# Mutating a nanobody against a MerR-type helix-turn-helix protein

The target was an HTH merR-type domain-containing protein from Streptococcus anginosus, possibly a single domain of it: MTEWKTLKEVAEELGISKDLVKYHRKNLDIFQIERENGVYRVSPSGVEEIRSHLRKESYDATFEEKVMRRLHMIENQQEVIYSLLLKVLNERK

The starting binder was a 112-residue nanobody: EVQLVESGGGLVQAGGSLRLSCVASGIGAILISMAWYRQPPGNERDWVATISGRSITYADSVKGRFTVSRDNAKNTLYLQMNSLEPEDTATYYCWDELEKIWGQGTLVTVSS

The two are predicted to dock like this:
């Protein structure tokens, strides 16, 4: 089984605070994070997504660059949601 | 009852390239969130890459060498593997994160 990690384990692996992990987890899609019995767990791709954002923010990204990255992530989440909705609608016929 | 079938594995020399395919079939098959994993001989299955929507993430060990793509018209997920190393030798599996199913795997052997 693929190893999913708690927010604490992600924080330890990436060497960052749990609060920073909580901040970045909000941009993960429904396939990268799950909540079970009050505990969040992050997939391997979710951990790498967070790691890549940390590297980019360490390189003096401007406010505009940070906003554009967040908008791109939101657009991707919308695309995922639209695709799931289309699947549901097609299965109803 | 979505089914995944990988293909394209084989023997290749180090430095070479190989393209793997994963064809999804069955009622309701869509490739919204898909991943590649690999299992080296005698080891556990390791995450390689994920594509979700248009967002693609790669494990550090394959960044810059492997490329994931998806052709929704053909319900096919691809893994282009370049600059192959003997350490890339493994059985490669595709994984559908929505349906939670594995393909049967395709063996890639990289000789030095």
């Amino acid at each position: 089984m693929t190893e999913w990690k708690t927010l604490k384990e992600v924080a330890e692996e990436l060497g960052i605070s749990k609060d920073l992990v909580k901040y970045h987890r909000k941009n993960l899609d429904i396939f990268q994070i799950e909540r079970e019995n009050g505990v969040y767990r992050v997939s391997p791709s979710g951990v790498e997504e967070i790691r890549s954002h940390l590297r980019k923010e360490s390189y003096d990204a401007t406010f505009e660059e940070k906003v554009m990255r967040r908008l791109h992530m939101i657009e991707n989440q919308q695309e995922v949601i639209y695709s799931l909705l289309l699947k549901v609608l097609n299965e109803r016929k | 009852e979505v089914q995944l079938v990988e293909s394209g594995g084989g023997l290749v020399q180090a430095g070479g390239s190989l393209r793997l395919s994963c064809v999804a079939s069955g009622i309701g098959a869509i490739l919204i969130s898909m991943a590649w994993y690999r299992q080296p001989p005698g080891n556990e299955r390791d995450w390689v890459a994920t594509i979700s929507g248009r967002s693609i993430t790669y494990a550090d060990s394959v960044k810059g060498r492997f490329t994931v793509s998806r052709d929704n018209a053909k319900n096919t997920l691809y893994l282009q593997m370049n600059s192959l190393e003997p350490e890339d030798t493994a059985t490669y599996y595709c994984w559908d994160e929505l349906e939670k199913i594995w393909g049967q795997g395709t063996l890639v052997t990289v000789s030095s």

Residues are numbered sequentially along each chain, not by an antibody scheme. All structures and binding effects here are model predictions, not experimental findings.

The site combined the target's loop residues Asp29 and Phe31 with two helical stretches, one around Ser45 and Glu48, the other from Asn76 to Lys87. The binder's CDR1 and CDR3 loops met Phe31 and Lys87, its CDR2 reached Asp29, Asn76 and Glu79, and its framework lay against Ser45 and Glu48. Each mutant was built from the running best and compared with it.

## Tyrosine in place of Gly53

The binder's Gly53, in CDR2, only grazed the target's Asn76, Glu79 and Val80. With tyrosine there, the target was predicted to be engaged worse than by the starting design. No reliable pose emerged, perhaps because this turn had no room for a side chain.

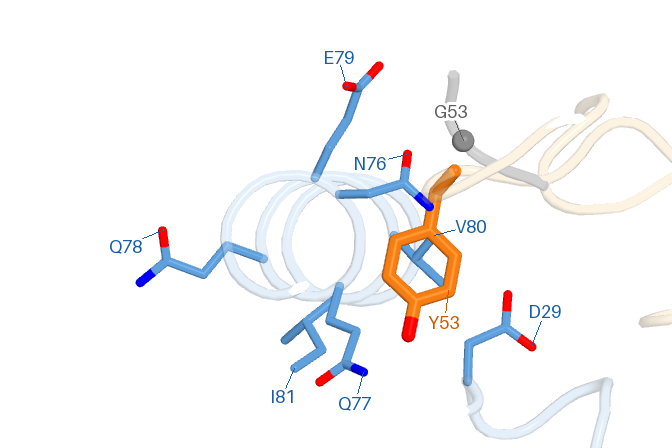
Tyrosine in place of Gly53, laid onto the earlier pose near target Asn76, Glu79 and Val80, with the old residue gray, the new one orange and the target blue. These views use one predicted model apiece and draw its polar contacts as dashes; the text follows the consensus of the predictions, so the two can differ.

## Leucine in place of Ile32

In CDR1, Ile32 rested against the target's Phe31, Val80 and Ser83. Changing it to leucine kept the predicted grip about as it was. Leucine added target Leu84, while binder Ser55 lost a backbone hydrogen bond to target Asn76. This largely greasy patch seemed to accept either isomer, and isoleucine stayed.

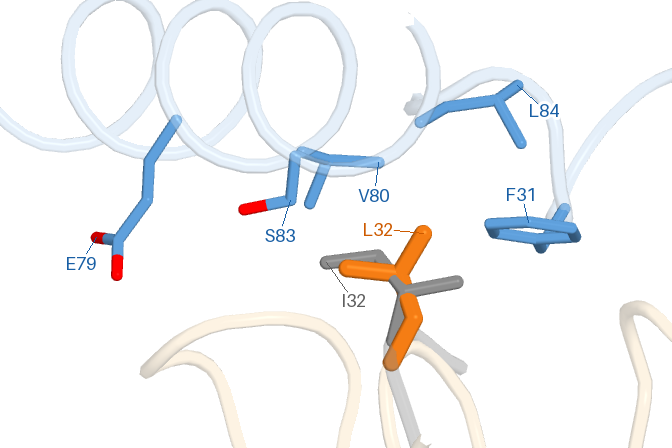
Leucine in place of Ile32, with target Phe31, Val80, Ser83 and Leu84.

## Leucine in place of Tyr58

Tyr58 of CDR2 hardly reached the target's Glu48. The model said leucine left the interface essentially intact. It was equally remote, suggesting a peripheral position, and was not kept.

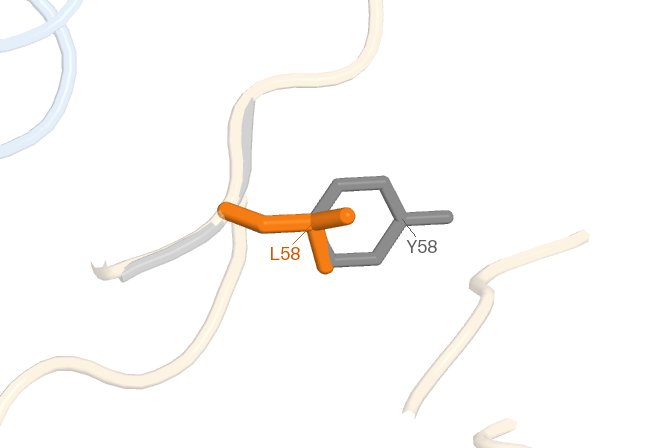
Leucine in place of Tyr58, with no target residue close enough to draw.

## Glycine in place of Ser33

Ser33 of CDR1 lay against the target's Phe31. With glycine in place, predicted engagement was better, and this mutant became the running best. Glycine only brushed the ring, so removing the side chain may have relieved crowding or spared a hydroxyl from burial.

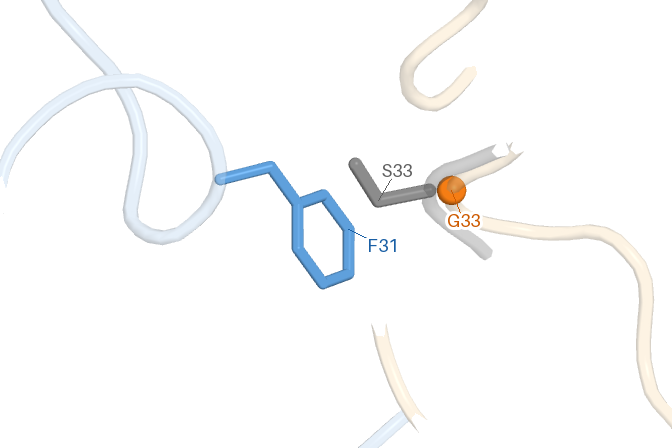
Glycine in place of Ser33, beside target Phe31.

## Aspartate in place of Glu97

Glu97 of CDR3 also leaned on the target's Phe31. Shortening it to aspartate loosened the predicted grip. The contact survived, but binder Glu44 now sat near target Glu3. That repulsion, or a poorer fit of the shorter side chain, may have been responsible.

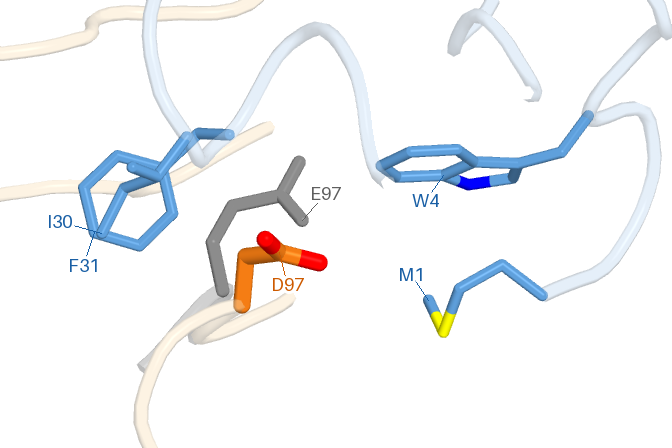
Aspartate in place of Glu97, with target Met1, Trp4, Ile30 and Phe31.

## Phenylalanine in place of Gly33

The binder's new Gly33 made only faint contact with target Phe31. The model said phenylalanine greatly weakened the interface, and it offered no trustworthy pose. Glycine, serine and phenylalanine ranked in order of increasing size, suggesting that the target's ring needed this space.

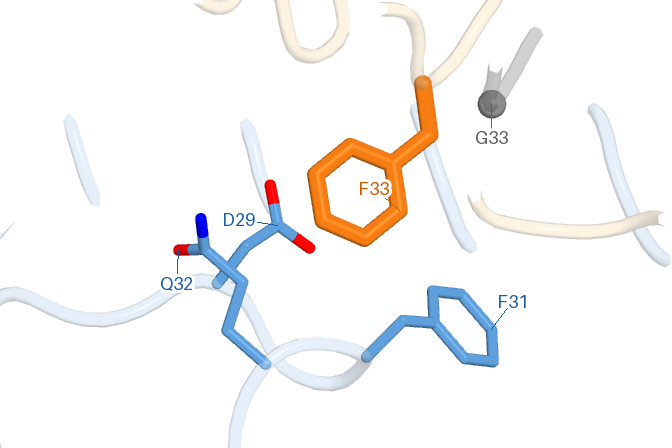
Phenylalanine in place of Gly33, with target Asp29, Phe31 and Gln32.

## Phenylalanine in place of Ser55

Ser55 of CDR2 now just skimmed the target's Glu49 and Asn76. With phenylalanine there, the target was predicted to be engaged about as well as by the running best. The ring settled against target His72, Met73 and Asn76, so there seemed to be room, but little reward for bulk alone. Serine stayed.

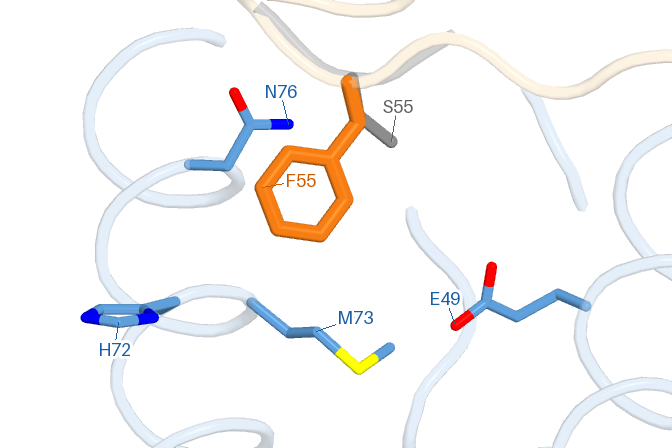
Phenylalanine in place of Ser55, with target Glu49, His72, Met73 and Asn76.

## Aspartate in place of Ser52

Ser52 of CDR2 hydrogen-bonded to the target's Asp29 and made a backbone hydrogen bond with its Asn76. Altering it to aspartate loosened the predicted grip severely, leaving no dependable pose. A hydrogen-bond donor had become a negative charge, which Asp29 probably repelled.

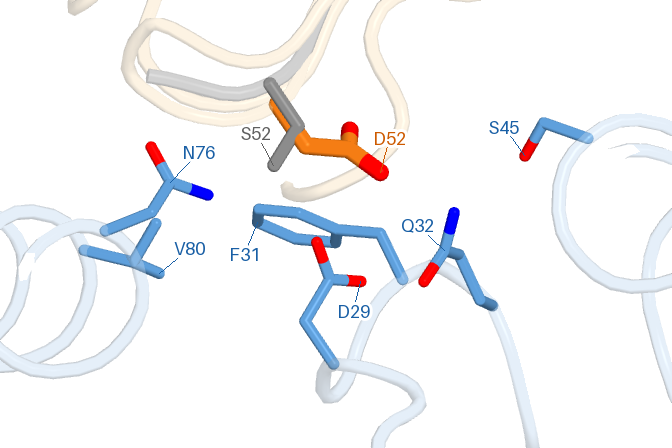
Aspartate in place of Ser52, with target Asp29, Phe31 and Asn76.

## Methionine in place of Ser52

Methionine was next to replace the serine linking the binder to target Asp29 and Asn76. The model said it weakened the interface sharply, and could not place the binder with confidence. Methionine is uncharged, so its length and lack of a side-chain donor were likelier causes.

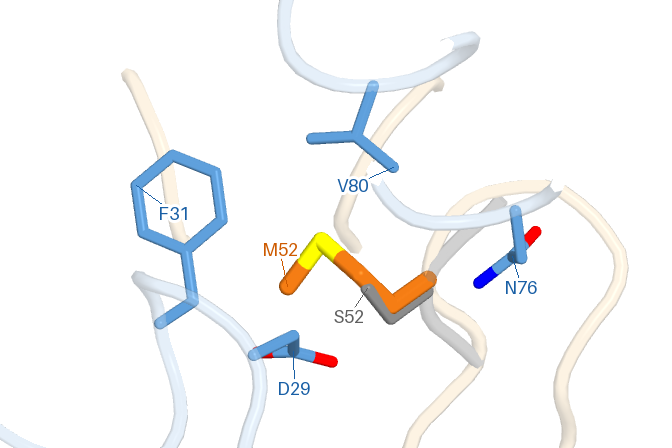
Methionine in place of Ser52, with target Asp29, Phe31, Asn76 and Val80.

## Asparagine in place of Ser52

The same serine, bonded to target Asp29 and Asn76, was then changed to asparagine. Predicted engagement was better, making this the running best. Asn52 kept both bonds and nestled against target Asp29 and Phe31. Binder Thr57 gained contact with target Ser45 and Glu48, while binder Lys63 stopped packing against Glu48. A compact, neutral donor apparently suited the spot.

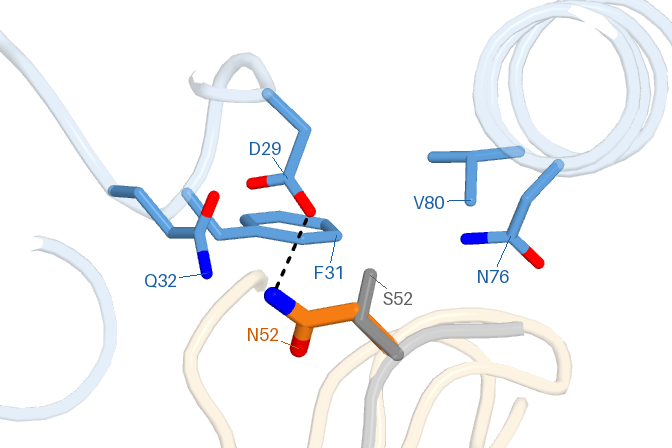
Asparagine in place of Ser52, with target Asp29, Phe31 and Asn76.

## Alanine in place of Gly28

Gly28 of CDR1 made a backbone hydrogen bond with the target's Lys87. Altering it to alanine loosened the predicted grip. The bond persisted, but binder Thr57 lost its contacts with target Ser45 and Glu48. Glycine's flexibility may have helped seat the binder, though the local contacts did not explain the result.

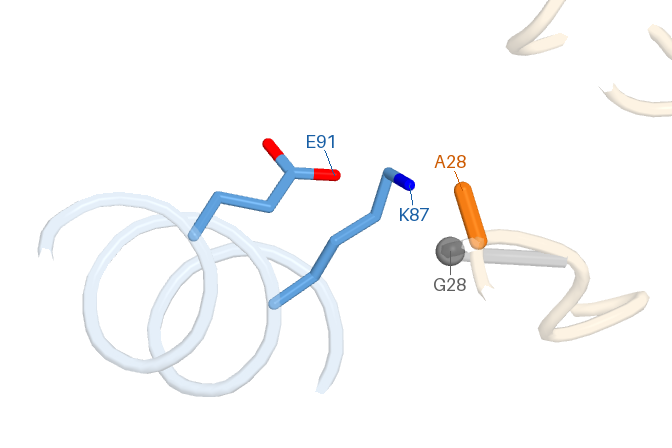
Alanine in place of Gly28, with target Lys87 and Glu91.

## Asparagine in place of Gly53

The binder's Gly53 lay lightly against target Asn76 and Val80. The model said asparagine weakened the interface greatly, with no credible pose. Since an aromatic and a small polar residue had both fared poorly, the turn probably needed glycine's size or backbone freedom.

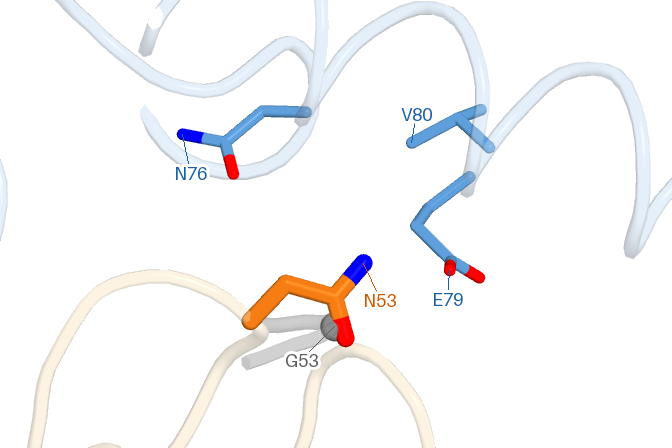
Asparagine in place of Gly53, with target Asn76, Glu79 and Val80.

## Tyrosine in place of Asn52

The binder's Asn52 bonded to target Asp29 and Asn76 and touched Phe31. With tyrosine there, predicted engagement was far worse, and the pose was uncertain. Tyrosine can donate a hydrogen bond, but its ring probably held the hydroxyl too far out.

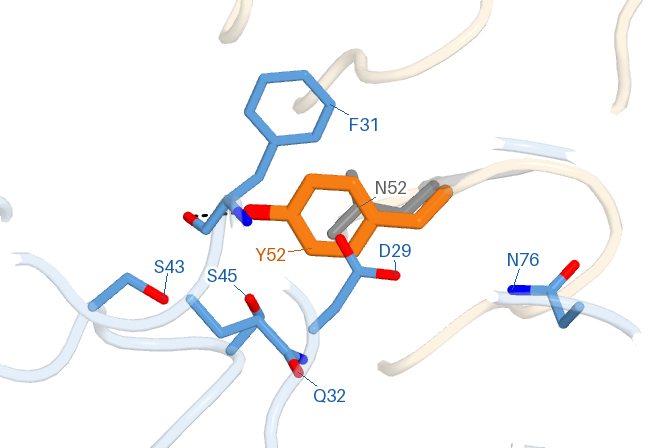
Tyrosine in place of Asn52, with target Asp29, Phe31, Gln32 and Asn76.

## Phenylalanine in place of Asn52

Phenylalanine then replaced the same asparagine, set among target Asp29, Phe31 and Asn76. The predicted grip was loosened drastically, again without a settled pose. Like methionine, it offered bulk and no donor in what appeared to be a cramped, polar niche.

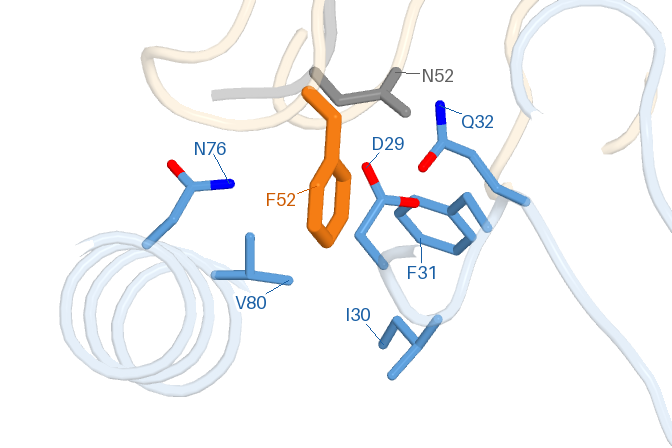
Phenylalanine in place of Asn52, with target Asp29, Phe31 and Asn76.

## Histidine in place of Ser55

The binder's Ser55 had only a glancing contact with target Asn76. The model said histidine strengthened the interface, and it joined the running best. His55 hydrogen-bonded to target Glu49 and lay against Glu49 and Met73, while binder Asp46 gained a bond to the backbone of target Met1. Unlike phenylalanine, histidine paired a ring with a polar partner for Glu49, which plausibly made the difference.

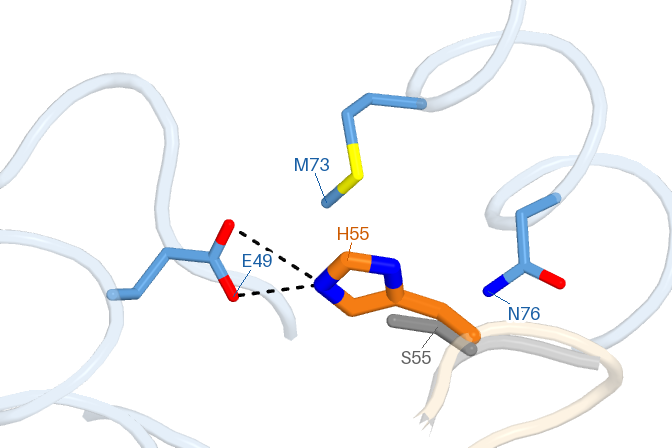
Histidine in place of Ser55, with target Glu49, Met73 and Asn76.

## Serine in place of Asn52

This mutation reversed an earlier one, removing the asparagine that met target Asp29, Phe31 and Asn76. With serine restored, the target was predicted to be engaged better, giving a new running best. Both hydrogen bonds remained, though the extra packing went. The contacts did not explain the reversal, but His55 was now present, so the preferred donor seemed to depend on its neighbors.

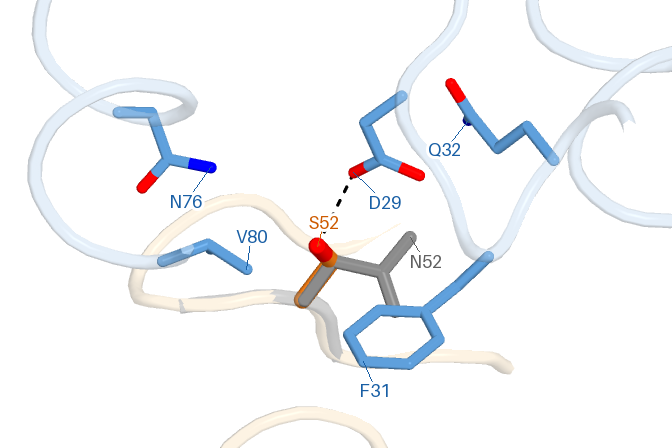
Serine in place of Asn52, with target Asp29, Phe31 and Asn76.

## Lysine in place of His55

The binder's His55 bonded to target Glu49 and rested on Met73. Altering it to lysine loosened the predicted grip greatly. Yet lysine formed salt bridges with target Asp29 and Glu49, a hydrogen bond with Gln32 and a backbone bond with Asn76. The Met73 contact disappeared, as did binder Tyr37's contact with target Thr2 and binder Thr57's bond to target Ser45. Burying a flexible, charged side chain may have cost more than its new bonds repaid.

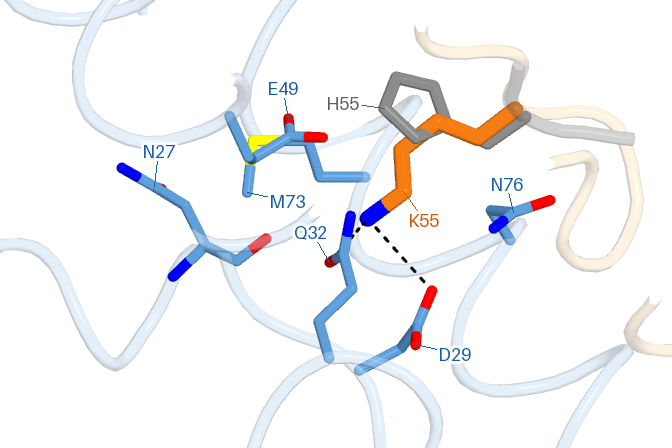
Lysine in place of His55, with target Asp29, Gln32, Glu49 and Met73.

## Isoleucine in place of Thr50

Thr50 of CDR2 sat against the target's Ser45. The model said isoleucine weakened the interface severely, and found no convincing pose. A larger, wholly nonpolar group probably fitted badly against this polar surface.

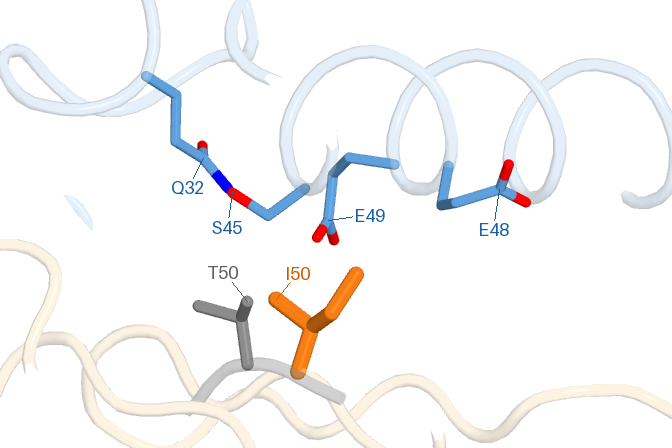
Isoleucine in place of Thr50, with target Gln32, Ser45, Glu48 and Glu49.

## Tyrosine in place of Ile30

Ile30 of CDR1 lay along the target's Lys87. With tyrosine there, predicted engagement was worse. Tyrosine kept that contact and hydrogen-bonded to target Asn90, but binder Ile32 traded target Val80 for Leu84, and binder Glu99 came near target Glu91. The ring may have shifted the loops into a poorer fit.

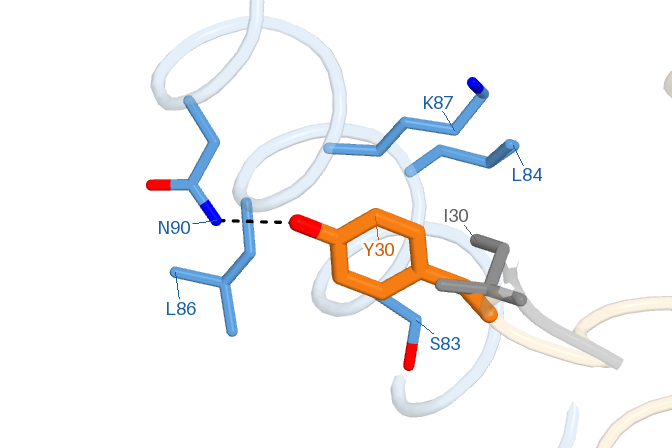
Tyrosine in place of Ile30, with target Leu84, Lys87 and Asn90.

## The final design

The best design overall carried glycine in place of Ser33 and histidine in place of Ser55, with position 52 back at serine: EVQLVESGGGLVQAGGSLRLSCVASGIGAILIGMAWYRQPPGNERDWVATISGRHITYADSVKGRFTVSRDNAKNTLYLQMNSLEPEDTATYYCWDELEKIWGQGTLVTVSS

It was predicted to bind far better than the start, with a confidently modelled interface.

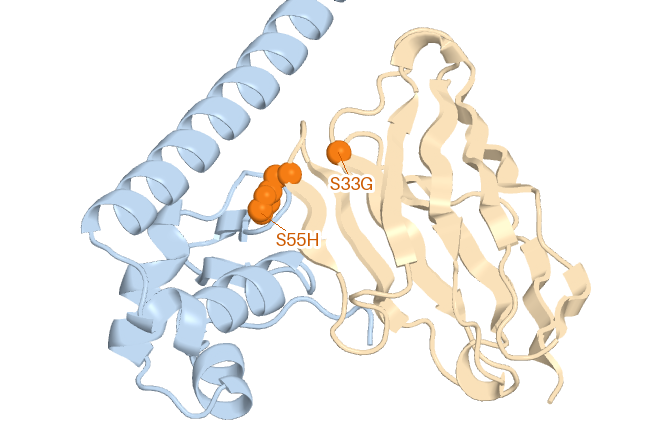
The final complex, with the target pale blue, the binder pale orange and side chains differing from the start as orange spheres.

## What the target wanted

The predictions favored aliphatic contacts from binder Ile30, Ile32 and Leu98 along the target's Val80-to-Lys87 stretch, with Ile32 and Glu97 against target Phe31. In CDR2 they favored a small neutral donor at 52 for target Asp29, histidine at 55 for target Glu49 and Met73, and threonine at 50 against target Ser45. Binder Arg54, Lys63 and Glu99 formed salt bridges with target Glu79, Glu48 and Lys87 respectively, and binder Trp47 covered target Pro44, Ser45 and Glu48, though none of these four was mutated.

Glycine was preferred at binder positions 28, 33 and 53. The predictions disfavored bulk or negative charge at 52, lysine at 55, isoleucine at 50, tyrosine at 30 and aspartate at 97. Throughout, a good fit appeared to matter more than additional contacts.